User: The target is a TFIIB-type zinc ribbon-containing protein.

Target sequence: MGNKKSGDDGELEVCKLVDCPNCGKELMLLPPNYPLYDIQCTGCSFRAQVKTNNSKPKTVVFGAGWQIMDKVLKSGFMVPSLFLNFKWEEKGVEKQEIRFYPFVPKKNLHKYKLSETARRANYWMFRYIGMDTLPYFEVYKK

Starting minibinder: QERIVIIIPLRMTRSQALKIVEILLYFLDEAEDDDDEDEEDLARKYKMIRKVMKLLQKLYKNPKSKNARRNLEKAAKLIKELLGDNVIVIQADN

Structure prediction before any mutation:
């Protein structure tokens, strides 16, 4: 397993394949470990998270640590916009679909605790649920 | 008592369309009541928002379309149905 930077090439891929949903200009990476967001627009204030999955599009997608999301929800600000980048293979042909979600309601966030056998017992995480029914724009498909 | 005003311009920008969609989802999330909420009702509301998204997309992608006013009227009607008495929808001929 490569480090997180090499495993996060999906963020750069979204920047290359998709124009800013807000203004149409180019997207770029935010610095490594930047809180909450992965990418931003070069021409406006748009920012978003990216989650890359090596699978066909699916309705449940792993998120991240709950602590930061909990702060966002308690602040009264909107949950970050989200790109879901799905990559898979059918009969040797590479397939890809990128979905853009302008807003993810609380009902689509599922909080869960890592098991007691996990290295970080009592650590809270979240996953995105119901992502097939939550409204999105299909911003790339091959 | 307090109502929000959503202005839907005939000449819509991509940014305006995204903001309207964000507002719809935000208020749906805040307005949902556990008493009578079920998956079928939520799915119906999400389907309506998807229709609004497609209509708004047509407006900013094809601003001179002969169907633009009809698409505007359809979107306004759906937004009013989604938010009911909590919203005043204004169709702007800019």
């Amino acid at each position: 397993m490569g480090n997180k930077k090499s495993g996060d090439d999906g963020e750069l891929e979204v920047c290359k394949l998709v124009d800013c949903p807000n203004c149409g200009k180019e997207l770029m990476l935010l610095p490594p470990n930047y809180p909450l967001y992965d990418i931003q627009c070069t021409g406006c204030s748009f920012r978003a998270q990216v989650k890359t999955n090596n699978s066909k599009p699916k309705t449940v997608v792993f998120g991240a640590g709950w602590q930061i999301m909990d702060k966002v929800l308690k602040s009264g600000f909107m949950v970050p916009s989200l790109f879901l980048n799905f990559k898979w293979e059918e009969k040797g042909v590479e397939k890809q679909e990128i979905r853009f979600y302008p807003f993810v309601p609380k009902k689509n966030l599922h909080k869960y605790k890592l098991s007691e056998t996990a290295r970080r017992a009592n650590y809270w995480m979240f996953r995105y649920i119901g992502m097939d029914t939550l409204p999105y724009f299909e911003v790339y498909k091959k | 008592q307090e109502r929000i005003v959503i202005i839907i311009p005939l000449r819509m920008t991509r940014s305006q369309a995204l903001k309207i969609v964000e507002i719809l989802l935000y208020f749906l999330d805040e307005a949902e009541d556990d008493d009578d909420e079920d998956e079928e009702d939520l799915a119906r509301k999400y389907k309506m928002i998807r229709k609004v998204m497609k209509l708004l997309q047509k407006l900013y992608k094809n601003p001179k379309s002969k169907n633009a006013r009809r698409n505007l009227e359809k979107a306004a009607k759906l937004i009013k149905e989604l938010l009911g008495d909590n919203v005043i929808v204004i169709q702007a001929d800019n």

Model: All structures and binding outcomes here are computed predictions, not measurements.

User: In the binder, L18 and V21 of helix 1 rest against target P102, L18 also against P21, N22 and F100, while M53 of helix 2 covers target P135, Y136 and F137. If we make L18->S + V21->A + M53->L, do we lose affinity?

Model: Yes, predicted affinity falls sharply, and no reliable pose emerges. Stripping nonpolar bulk from a proline-rich, aromatic patch is a plausible cause, though the three mutations can't be separated.

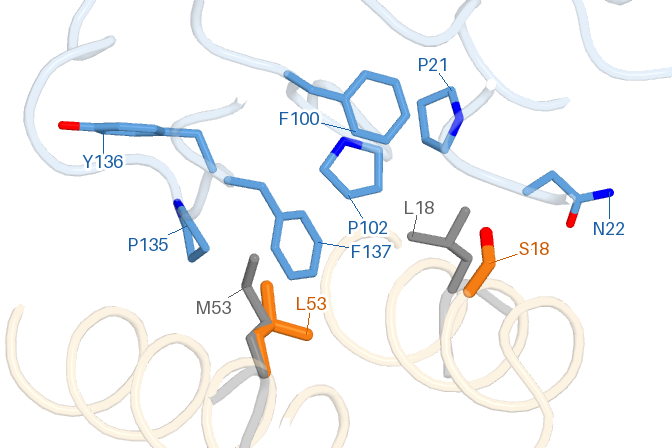
L18->S and M53->L, overlaid on the earlier pose near target P102 and P135, with old side chains gray, new ones orange and target residues blue. In every panel, a dashed line is a polar contact in that particular model; some don't hold up in repeat predictions, and the text doesn't count them.

User: R14, in helix 1, hydrogen-bonds to the target's C20 backbone and lies against its P21. Which way, if any, would R14->V + V21->A move binding?

Model: Far downward in the prediction, with no dependable placement. Valine has no side-chain donor to replace arginine's, though V21->A may contribute too.

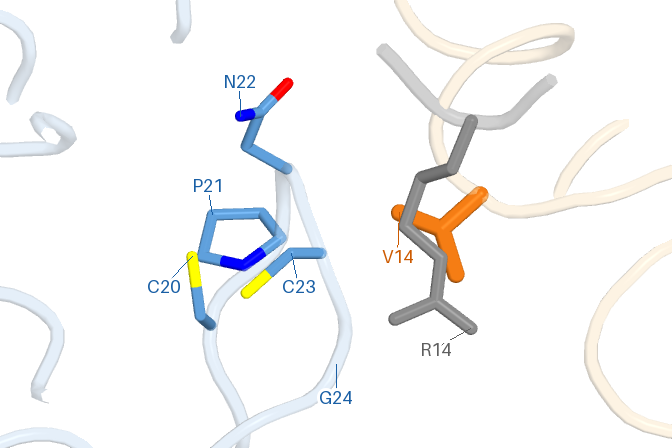
R14->V beside target C20 through G24.

User: E30 in helix 1 grazes target K106, and I49 in helix 2 sits on target P135. Does R14->K + E30->L + I49->L improve affinity?

Model: No, predicted affinity drops steeply and the pose is uncertain. Two of these swaps look conservative, but keeping charge or greasiness need not preserve shape. The cause is unresolved.

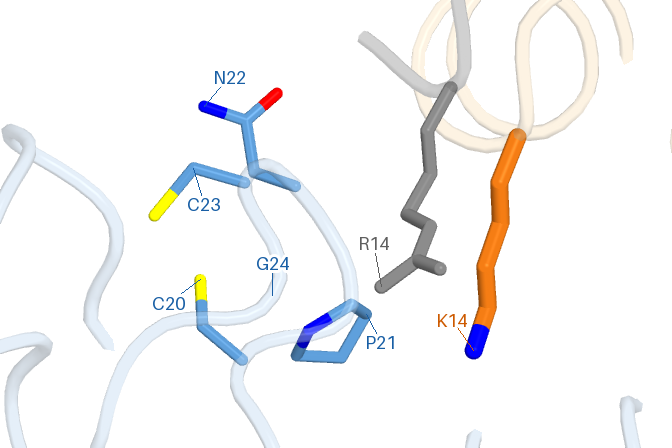
R14->K near target C20, P21 and N22.

User: On helix 1, E22 touches target P102 and Y26 touches target F103, while loop residue E37 forms a salt bridge with target K107. Would E22->S + Y26->V + E37->A be an upgrade?

Model: No, a large predicted downgrade, without a trustworthy pose. All three side chains shrink, so they may fall short of their partners.

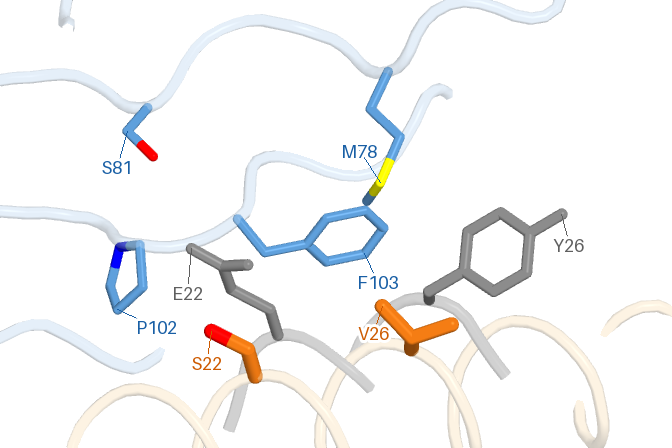
Y26->V and E22->S facing target M78, P102 and F103.

User: Y46, in helix 2, hydrogen-bonds to target N108 and lies across T133, L134 and P135. Give a verdict on Y46->V: tighter, looser or the same?

Model: Much looser, as modelled, and the binder finds no settled position. This lone mutation suggests that tyrosine's ring, its hydroxyl or both matter greatly.

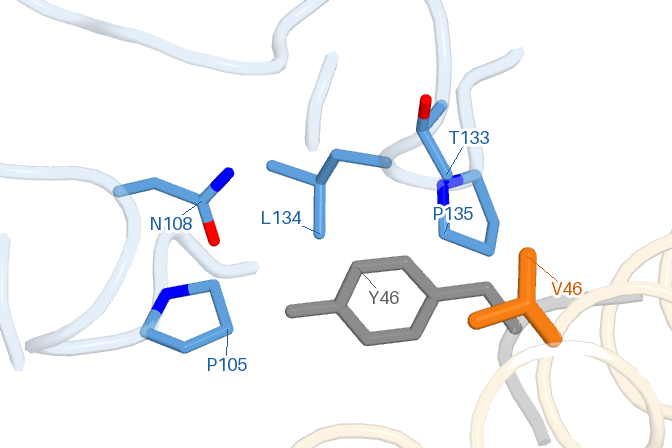
Y46->V near target N108, L134 and P135.

User: S15, in helix 1, hydrogen-bonds to target N22, and M53 covers target P135 through F137. With S15->Y + M53->Y, do we lose affinity?

Model: Yes, predicted affinity falls heavily, with no credible pose. Either new ring could crowd a site that held a slimmer side chain.

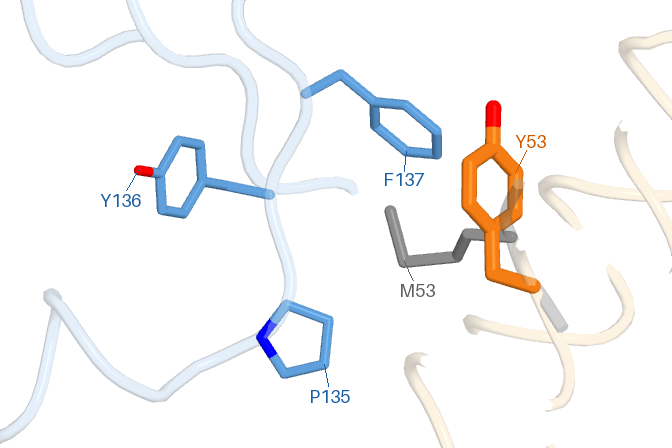
M53->Y against target P135, Y136 and F137.

User: L18 nestles among target P21, N22, F100 and P102, and E32 of helix 1 leans on target K107. Where would L18->K + E32->N move binding?

Model: Far downward, by prediction, and the docking is unreliable. Putting a charge in a largely nonpolar site is probably costly, but losing the acid beside target K107 could also matter.

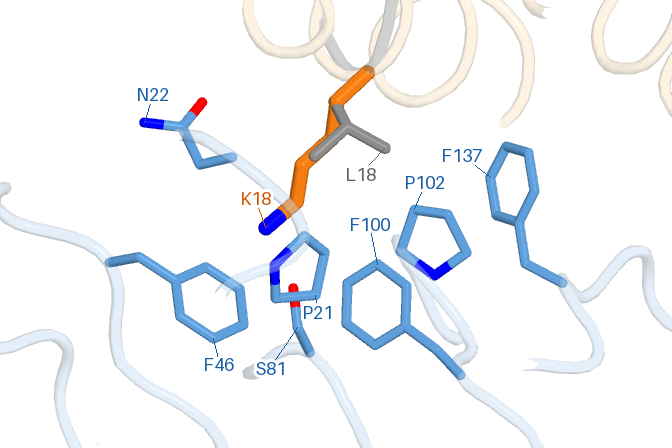
L18->K overlaid on the earlier pose among target P21, F46, F100 and P102.

User: D29, in helix 1, touches target P105 and holds target K106 by both a salt bridge and a backbone hydrogen bond. Does D29->S improve affinity?

Model: No, predicted affinity drops. S29 only brushes target F103, P105 and K106, while L18 loses its packing on target P21 and E37 its packing on target K107. The carboxylate seems to anchor this target loop in a way a short, neutral hydroxyl cannot.

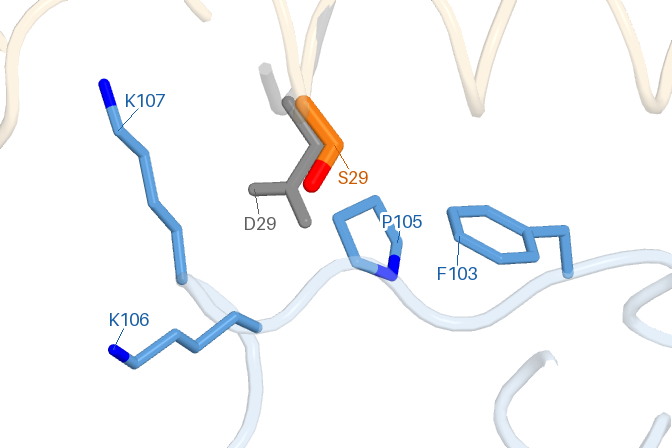
D29->S beside target F103, P105 and K106.

User: In helix 2, Y46 bonds to target N108, R50 bonds to the target's T133 backbone, both rest on P135, and Y60 skims target F137. Would Y46->E + R50->K + Y60->L be an upgrade?

Model: No, a severe predicted downgrade, leaving no convincing pose. Losing the Y46 ring is the natural suspect, given the valine result, but it isn't isolated here.

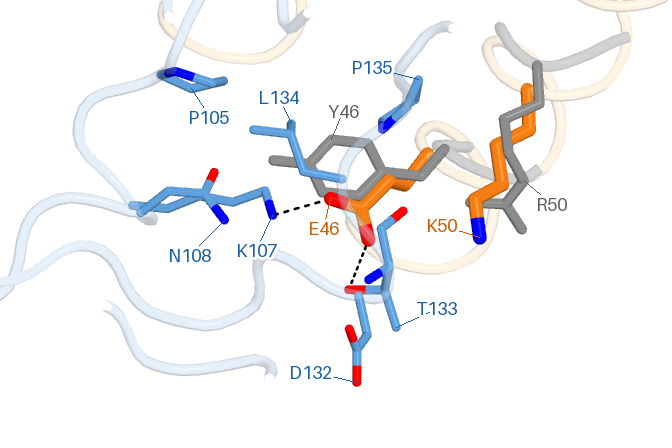
Y46->E and R50->K near target N108, T133 and P135.

User: S15 bonds to target N22, V21 touches target P102, and R50 reaches target T133 and P135. What's the verdict on S15->G + V21->S + R50->K?

Model: Tighter, in the prediction, so this becomes the working design. G15 makes a backbone-to-backbone hydrogen bond with target N22. S21 still touches target P102, and K50 stays on P135 without the T133 bond. R14 gains target G24 and M53 gains P102, while E37 loses its salt bridge. Smaller residues may let helix 1 settle closer, though no single mutation can be credited.

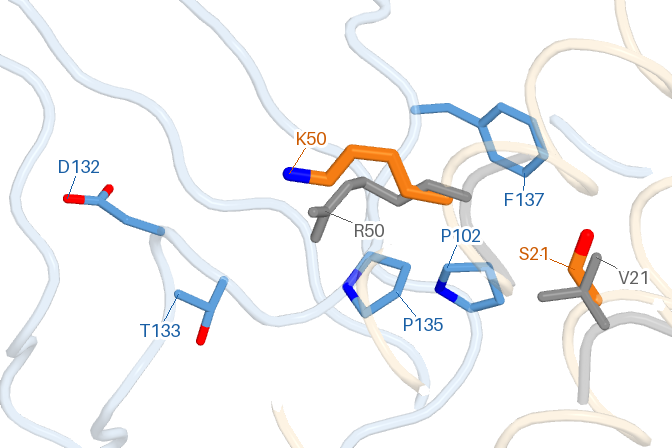
R50->K and V21->S near target P102, T133 and P135.

User: In this working design, Y26 rests on target M78 and F103, and A43 in helix 2 has no steady partner. If we make Y26->Q + A43->Q, do we lose affinity?

Model: No, we gain predicted affinity, and both mutations carry forward. Q26 keeps target F103, Q43 hydrogen-bonds to target T133, and binder L25 picks up target P102. The gain may come from an amide reaching where alanine couldn't, but the pair wasn't separated.

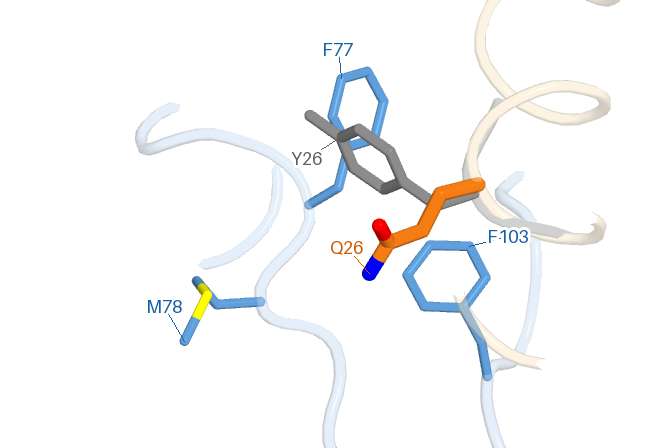
Y26->Q beside target F77, M78 and F103.

User: D33 in helix 1 forms a salt bridge with target K106, and L42 in helix 2 touches target K107. Which way would D33->P + L42->K move binding?

Model: Predicted binding stays about put, so the working design stands. P33 has no steady contact, and K42 brings a like charge near target K107. S21 and L25 lose target P102, and D29 loses its backbone bond to K106. The contacts don't explain why this costs so little.

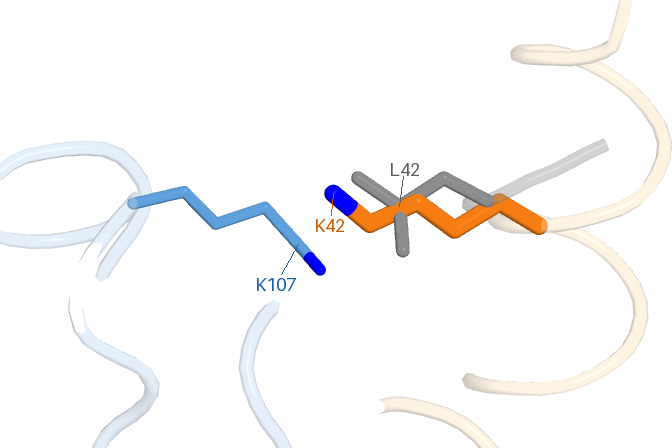
L42->K next to target K107.

User: D29 holds target K106, Y46 bonds to target N108, and K50 now bonds to the target's D132 backbone and rests on P135. Does D29->H + Y46->W + K50->I improve affinity?

Model: No, predicted affinity plunges and no firm pose remains. The carboxylate, hydroxyl and amine behind those bonds all go at once, so we can't tell whether tryptophan alone would fit.

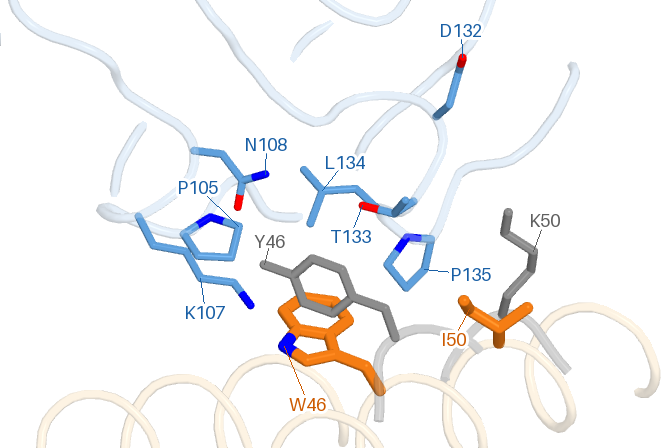
Y46->W and K50->I near target N108, D132 and P135.

User: R14 now lies along target P21 through G24 while bonding to the C20 backbone, and K50 contacts target D132 and P135. Would R14->K + K50->R be an upgrade?

Model: No, a predicted downgrade. K14 keeps the bond and target P21 but loses N22, C23 and G24. R50 bonds to the target's T133 backbone instead of D132, Y46 gains T133, and L25 loses P102. Reduced coverage at position 14 may be responsible.

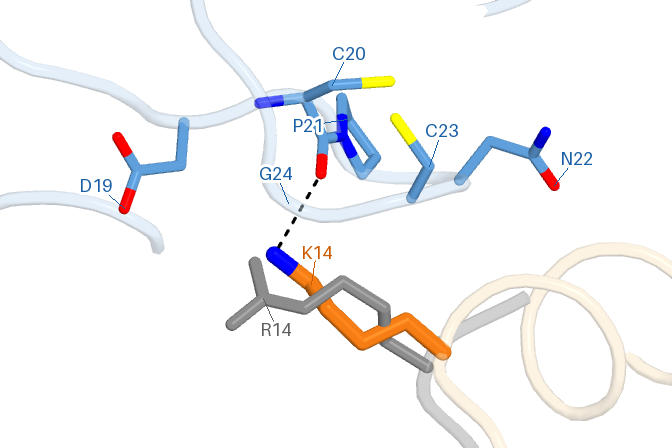
R14->K beside target D19 through G24.

User: And the verdict on R14->K alone, changing the residue that spans target C20 through G24?

Model: Much looser, as predicted. K14 again keeps only target C20 and P21, and D29 loses its salt bridge to target K106. Arginine's broad, flat tip probably covers this loop as lysine cannot. The milder loss with K50->R suggests that arginine at 50 partly compensates.

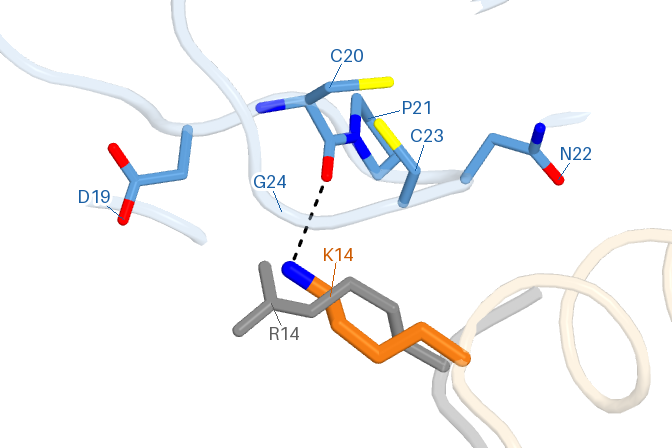
R14->K near target C20, P21, C23 and G24.

User: E22 rests against target P102. If we make E22->Q, do we lose affinity?

Model: No, predicted affinity rises, and this becomes the working design. Q22 keeps target P102, adds M78 and hydrogen-bonds to the P102 backbone, although L25 loses P102 and Y46 loses its packing on N108. The likely reason is that an amide can donate to a backbone carbonyl, which a charged carboxylate cannot.

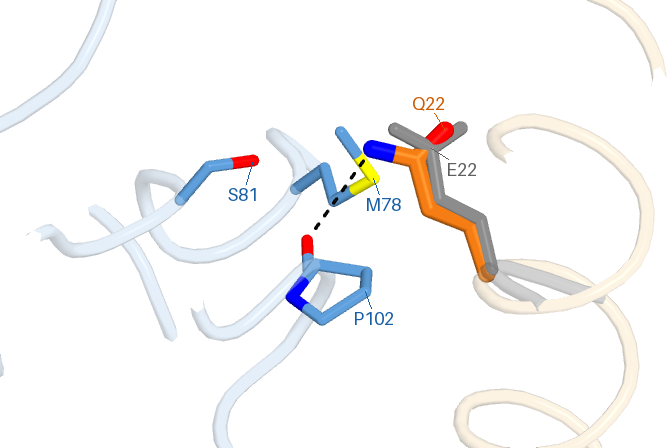
E22->Q beside target M78, S81 and P102.

User: Which design is best overall?

Model: The one carrying S15->G + V21->S + E22->Q + Y26->Q + A43->Q + R50->K. It is predicted to bind far better than the start, with a confidently modelled interface.

Final sequence: QERIVIIIPLRMTRGQALKISQILLQFLDEAEDDDDEDEEDLQRKYKMIKKVMKLLQKLYKNPKSKNARRNLEKAAKLIKELLGDNVIVIQADN

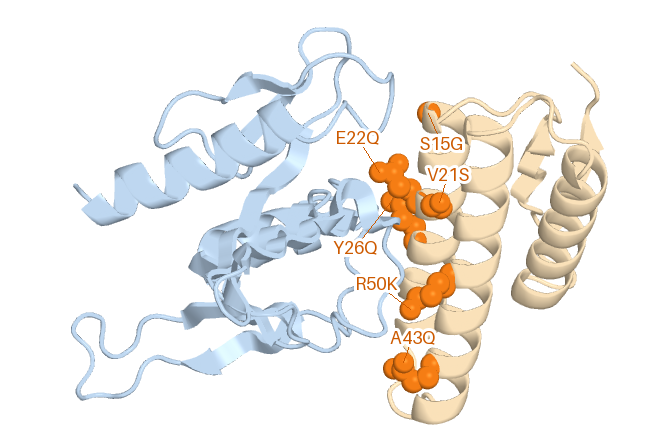
The final complex, with the target pale blue, the binder pale orange and side chains that differ from the start as orange spheres.

User: What does this target want from a binder?

Model: The predictions favor arginine at binder position 14 along the target's C20 loop, glutamine at 22 by its P102 backbone, aspartate at 29 against its K106, and tyrosine at 46 between its N108 and P135. Single mutations support each choice.

Less directly, they favor nonpolar L18, L25, I49 and M53 over the target's prolines and aromatic rings, small residues at 15 and 21, and glutamines at 26 and 43. Lysine or arginine can serve at 50, and positions 33 and 42 appear tolerant.

Avoid lysine at 14 despite its matching charge, and avoid trimming the side chains at 29 or 46. A polar or charged residue at 18 and new rings at 15 or 53 also look risky, though they appear only in combined variants.